# Changing a nanobody against tRNA pseudouridine synthase A

The target is tRNA pseudouridine synthase A, an enzyme that converts uridine to pseudouridine in transfer RNA.

Target sequence: MRAFRIAYDGTGFRGFQRQPHGETVENALFEALSSLGVAFEDGRPPGYAAAGRTDAGVSARAQTVAFEAPAWLLPRALNGELPASVRAWAAADVGDAFHATHDATARAYRYFLYAPEPSADTTRARAACARLSGSHDFHNFTPDDRGTERTLSMRLRRQGPFLVVDCRAGGFARQLVRRLVAAVAAVARGERPLSFLGRALDDDPLSGADGIAAAPPEPLLLADVVYPGVEFTVDDRAAESARTVFATRRRQRLADARVAGALSPPE

Starting nanobody: QVQLQESGGGLVQPGGSLRLSCAASGSISGILVQGWYRQPPGKQREWVATINIEGNIKYADSVKGRFAISRDNAKNTVYLQMNDLKPEDTAVYYCNALVEDERSWGQGTQVTVSS

Predicted structure:
Amino acid sequence: MRAFRIAYDGTGFRGFQRQPHGETVENALFEALSSLGVAFEDGRPPGYAAAGRTDAGVSARAQTVAFEAPAWLLPRALNGELPASVRAWAAADVGDAFHATHDATARAYRYFLYAPEPSADTTRARAACARLSGSHDFHNFTPDDRGTERTLSMRLRRQGPFLVVDCRAGGFARQLVRRLVAAVAAVARGERPLSFLGRALDDDPLSGADGIAAAPPEPLLLADVVYPGVEFTVDDRAAESARTVFATRRRQRLADARVAGALSPPE
Amino acid sequence: QVQLQESGGGLVQPGGSLRLSCAASGSISGILVQGWYRQPPGKQREWVATINIEGNIKYADSVKGRFAISRDNAKNTVYLQMNDLKPEDTAVYYCNALVEDERSWGQGTQVTVSS
Repeated sequence: MRAFRIAYDGTGFRGFQRQPHGETVENALFEALSSLGVAFEDGRPPGYAAAGRTDAGVSARAQTVAFEAPAWLLPRALNGELPASVRAWAAADVGDAFHATHDATARAYRYFLYAPEPSADTTRARAACARLSGSHDFHNFTPDDRGTERTLSMRLRRQGPFLVVDCRAGGFARQLVRRLVAAVAAVARGERPLSFLGRALDDDPLSGADGIAAAPPEPLLLADVVYPGVEFTVDDRAAESARTVFATRRRQRLADARVAGALSPPE
Repeated sequence: QVQLQESGGGLVQPGGSLRLSCAASGSISGILVQGWYRQPPGKQREWVATINIEGNIKYADSVKGRFAISRDNAKNTVYLQMNDLKPEDTAVYYCNALVEDERSWGQGTQVTVSS
């Protein structure tokens, strides 16, 4: 059994989880494993599990998958068959009972929220994060109707026009991080008072105009998944490939932002 | 530094057969995976079949039961036996080899299935 760290730019994918007709990260992974000649049982690599699902458009730095991998299958060999937008970069030998979903003790997300001052108040955003942190029933922050109690921490820092929001928990309900960020943004922008979060964390369902929609998925990143006692070894060649691919994408998107700004008519 | 040379392409009628060959030379001791891809007219290159260093074989669903990949280690040659050929099998067929994270490709051989 071996676990792999996978980074991906999720903007071109319809999410992580494999679908019969979908362009998903897991579809790309399984196609790569097939072209590498990895044996499948019941349509998947033997013992396969993933740390979690990411929504359409959501990226990851440290998505983790584990399966019974042949000894020659290093992260660099995976990259030889993966599309450029998906990069393996580290691996760990794990016991036969290891489960990438259930053995994770924490998942850490980061959201790059465009929230420039003065239209967004950093002090209000910090207060919102403090109010949402801790143990709550997050039933108003997810389409899930069961298993909505979580203990989580939210922190933020300002980085130019962005509030960088970090959210950590043992696990997350569907869209939970994106809806938490939406609530933080609404409070920061003065669209909702801080007291709204008390109502959102209350037993009563929000309805109508008070409902909390998910923030856009593209600024969201699965930054880390924590496995105590597992030591991931970085494959230097695979990690360099990942750095090269994502540096190129960064440069392209910086240029795209400049063009988008220039398209505005002169005032 | 692996060099690959394909042979065996050609024109065949529907239902017919062809056998493609891919001879590998150069630094072949590091090869992890060998296989076949194809590029149909106006389409992207797609995976067809693989044989890896352990001798494990896999096929794309579109060719299962009709195509057979094999390897002769003494000749450093991989074969693709293509049976029951259909017009949709028309493509340029490429062999490849993976060493670490780098793929080497042959020049390609044309397969045309036409009545």

The target's site includes helical residues L33 to L36, the following loop at G37 and V38, a loop bearing W72, and helical R76, G80, E81 and R237. Numbering runs sequentially along each chain, with no antibody scheme. All structures and binding effects here are computed predictions rather than measurements.

## T50V/E54I

Q: In the binder's CDR2, T50 hydrogen-bonds to the backbone of target S35 and packs against S35 and L36, while E54 rests on target W72. What happens to binding with T50V/E54I?

A: It is predicted to fall sharply. No reliable pose emerges, and this pair alone cannot tell us which change is responsible.

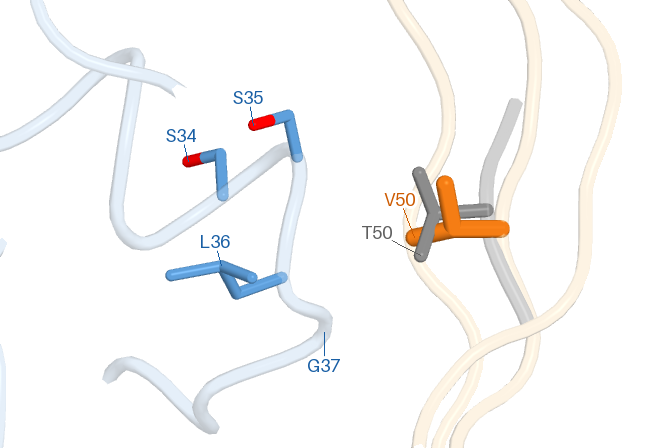
T50V beside target S34 to G37, with the old side chain gray, the new one orange and target residues blue. Only one of the repeated predictions is pictured each time, with dashes for its possible hydrogen bonds; only those that persist from model to model count as bonds in the text.

## K58V

Q: Binder K58, in CDR2, hydrogen-bonds to target S34 and the V38 backbone, and touches S34 and G37. Is K58V worth pursuing?

A: Not for predicted binding, which is about unchanged, so K58 stays. Valine keeps only the G37 contact, while binder E54 gains a hydrogen bond to target W72. Perhaps the flexible lysine's bonds are worth little overall.

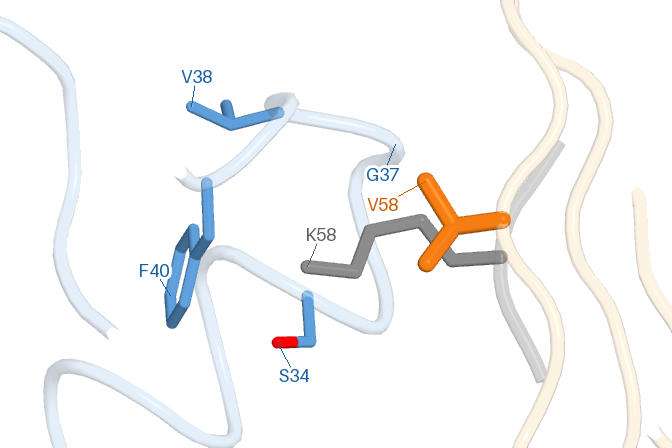
K58V with target S34, G37, V38 and F40.

## T50K

Q: What would you expect from T50K, which replaces the binder threonine lying against target S35 and L36?

A: Expect much weaker binding. Lysine hydrogen-bonds to S35, but threonine's backbone bond and packing disappear, as does the bond from binder framework Y37 to target E81. A long, charged chain probably fits poorly here.

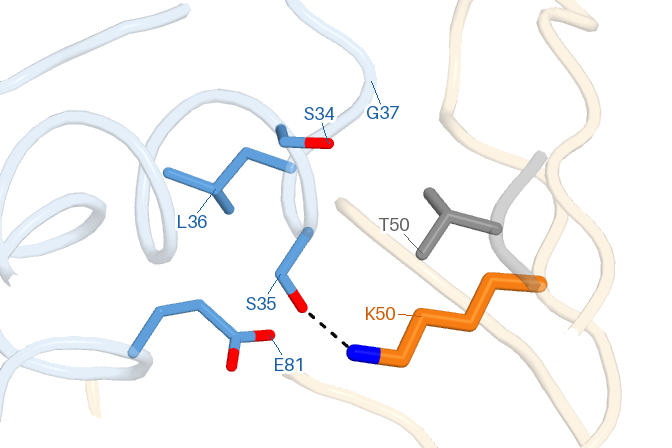
T50K with target S34 to G37 and E81.

## E54R

Q: E54R reverses a binder charge lying against target W72. Where does it stand relative to the best design so far?

A: Far behind, by prediction. With no dependable pose, there are no contacts to explain why.

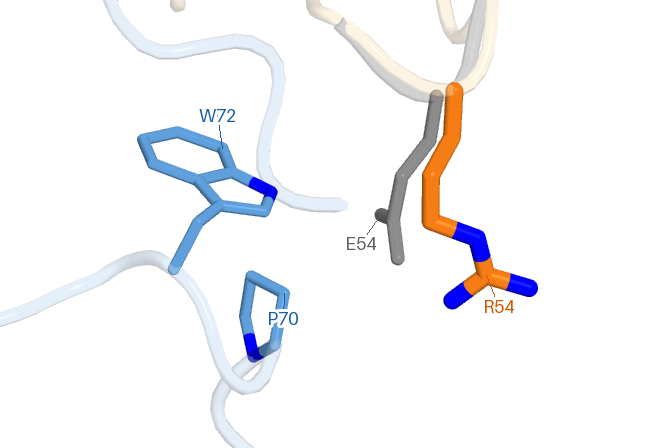
E54R laid onto the earlier design's pose, near target P70 and W72.

## E54V

Q: What happens to binding when E54V gives that same neighbor of target W72 a small hydrophobic side chain?

A: It likely drops steeply, again without a trustworthy pose. Since arginine also fares badly, glutamate's charge or shape may matter.

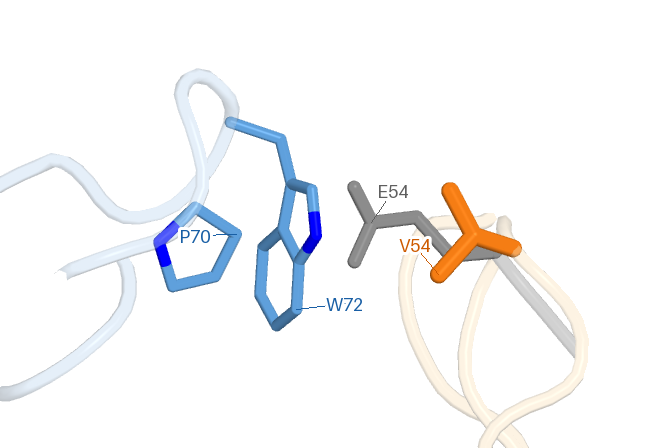
E54V overlaid on the earlier design's pose, beside target P70 and W72.

## K58N

Q: Binder K58 reaches target S34, G37 and V38. Is the shorter, neutral K58N worth pursuing?

A: Yes, it is predicted to bind better and becomes the best design so far. Asparagine hydrogen-bonds to the backbones of S34 and V38 and keeps the packing, while binder N52 adds packing against target G37. A compact amide seems well matched to the backbone exposed where this helix ends.

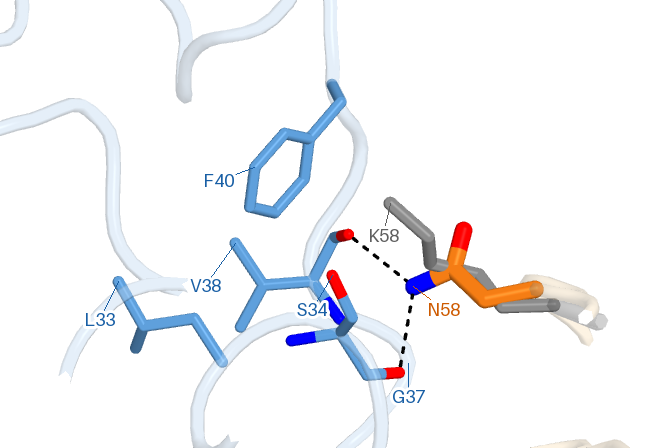
K58N with target L33, S34, G37, V38 and F40.

## L32D

Q: Binder L32, in CDR1, leans on target W72. What would you expect from adding L32D?

A: Expect far weaker binding. Aspartate hardly reaches W72, the pose shifts, and binder N52 and I53 lose the ring too. A short, charged group is probably a poor replacement for leucine's hydrophobic surface.

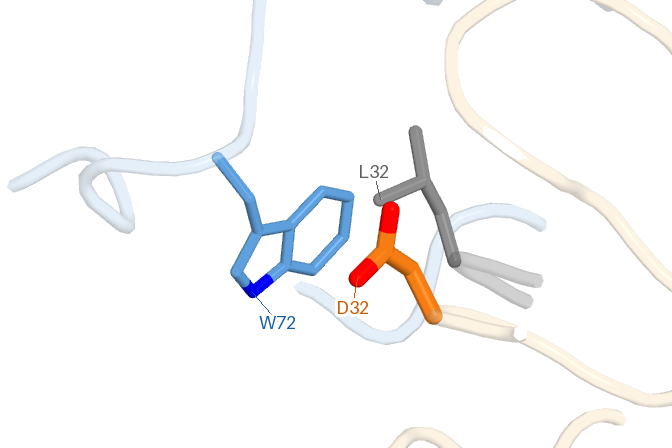
L32D beside target W72.

## T50L

Q: T50L removes the hydroxyl from the binder residue that meets target S35 and L36. Where does this design stand?

A: Far behind the best design so far in predicted binding. Leucine touches S35 but loses the backbone bond and L36, and binder Y37 loses its bond to target E81. Both size and hydrogen bonding may count here.

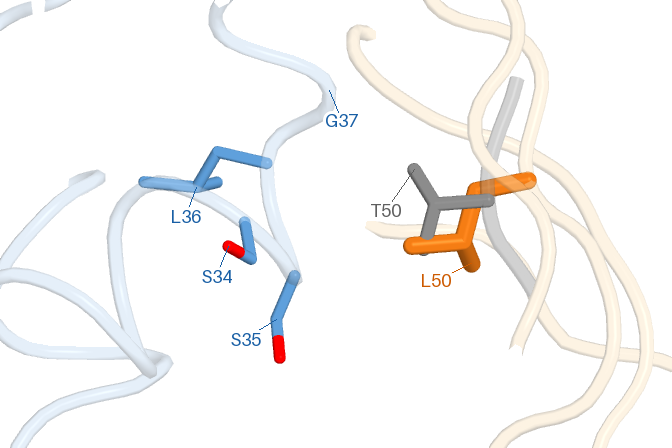
T50L with target S34 to G37.

## I53F/N56A

Q: In CDR2, binder I53 touches target W72, and binder N56 touches target G37. What happens to binding with I53F/N56A?

A: It likely goes down a long way. Both new residues keep their partners, but binder V33 loses target W72, binder T50 loses target L36, and binder N52 loses its bond to target G37. The larger ring may displace its neighbors, though neither change is isolated.

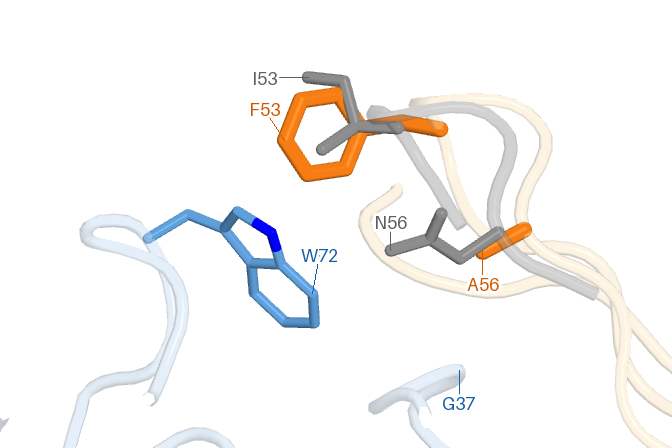
I53F/N56A with target G37 and W72.

## T50Q

Q: Binder T50 bonds to the backbone of target S35, and glutamine is also polar. Is T50Q worth pursuing?

A: No, predicted binding is much worse, and no convincing pose appears. Taken with the other changes here, this suggests that the position needs threonine's combination of small size and a hydroxyl.

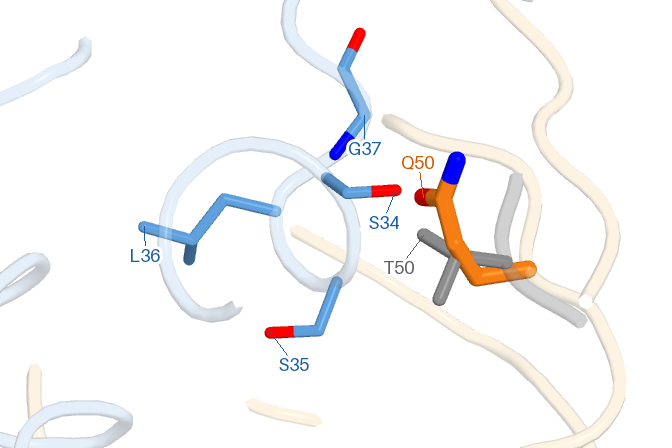
T50Q near target S34 to G37.

## I28V/N56G

Q: Binder I28, in CDR1, has no steady target contact, while binder N56 rests on target G37. What would you expect from I28V/N56G?

A: Expect stronger binding, so both changes join K58N. V28 still makes no steady contact and G56 only grazes G37, but in CDR3, E100 gains packing against target R76, and D101 against target R237. Glycine may let CDR2 settle differently, although neither change can be credited alone.

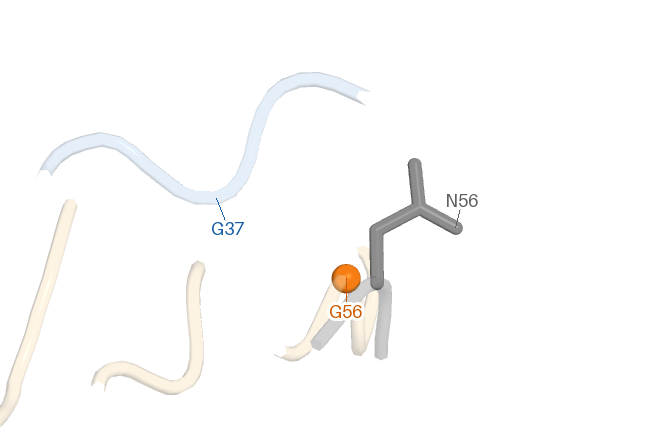
N56G beside target G37.

## R103K

Q: Binder R103, in CDR3, forms a salt bridge with target E81. Where does R103K stand against the best design so far?

A: Ahead in predicted binding, and it is carried forward. Lysine keeps the salt bridge and also packs against E81, so its slimmer tip may fit more closely.

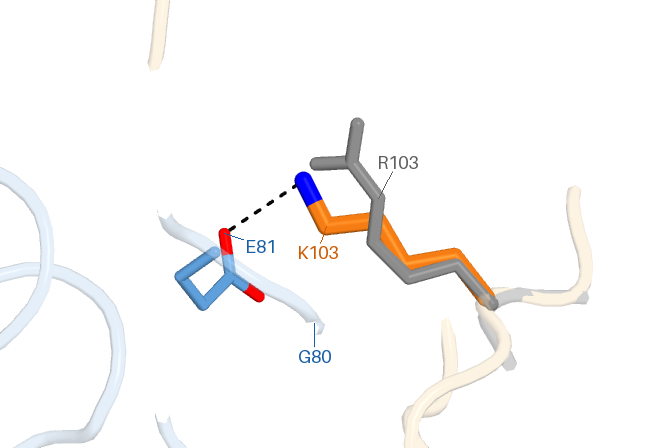
R103K with target G80 and E81.

## I53L

Q: What happens to binding when I53L moves a branch on the binder side chain touching target W72?

A: It likely stays put, and I53 is retained. Leucine also lies against W72, suggesting that a similarly sized hydrophobic group serves about equally well.

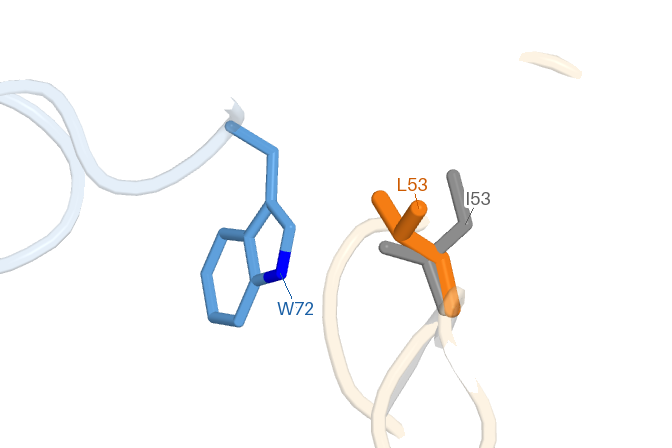
I53L beside target W72.

## N58Y

Q: Binder N58 bonds to the backbones of target S34 and V38. Is N58Y worth pursuing?

A: No, it is predicted to bind far worse. Tyrosine touches target G37, V38 and A39 but makes neither bond. In the binder framework, W47 loses target S34 and S35, and Y37 loses target E81. The bulky ring may push that surface away.

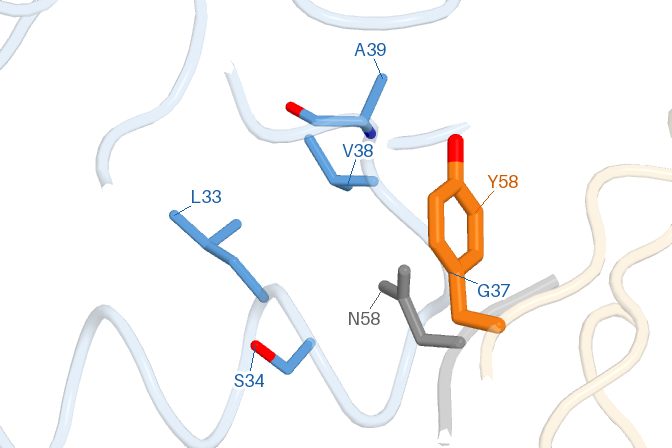
N58Y with target L33, S34, G37, V38 and A39.

## N52K

Q: Binder N52, in CDR2, hydrogen-bonds to the backbones of target L36 and G37 and touches W72. What would you expect from N52K?

A: Expect much weaker binding. No reliable pose is found, but lysine probably cannot reproduce the short amide's bonding pattern.

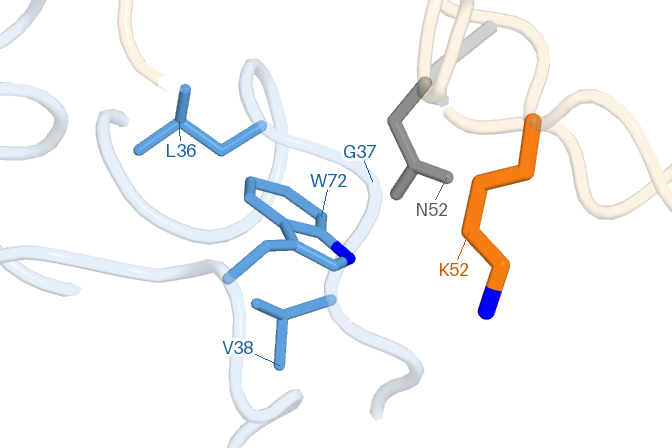
N52K near target L36, G37, V38 and W72.

## What this target wants

The best design overall carries I28V/N56G/K58N/R103K. It is predicted to bind far better than the start, with a confidently modelled interface.

Final sequence: QVQLQESGGGLVQPGGSLRLSCAASGSVSGILVQGWYRQPPGKQREWVATINIEGGINYADSVKGRFAISRDNAKNTVYLQMNDLKPEDTAVYYCNALVEDEKSWGQGTQVTVSS

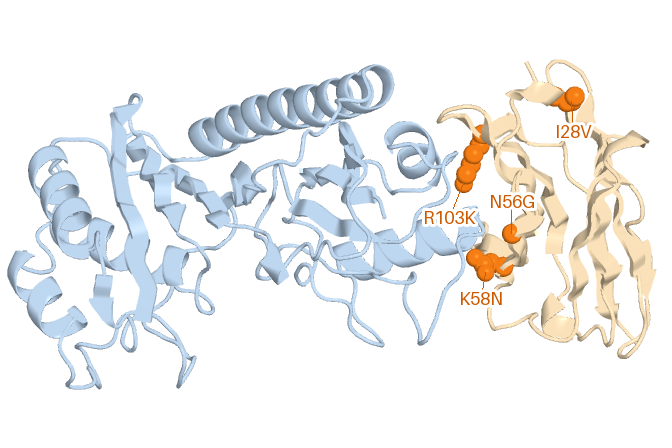
The final complex, with the target pale blue, the binder pale orange and the changed side chains as orange spheres.

The predictions favor short, polar binder residues along the target backbone from S34 to V38: T50, N52 and N58. Around target W72, they favor hydrophobic binder L32, V33 and isoleucine or leucine at 53, together with E54.

CDR3 supplies complementary charges: E100 pairs with target R76, D101 and E102 with target R237, and K103 with target E81. Binder framework Y37 and W47 add contacts, and V28 and G56 are supported only as a pair.

The predictions argue against longer side chains at binder position 50, lysine at 52, tyrosine at 58, aspartate at 32, arginine or valine at 54, and the T50V/E54I and I53F/N56A combinations.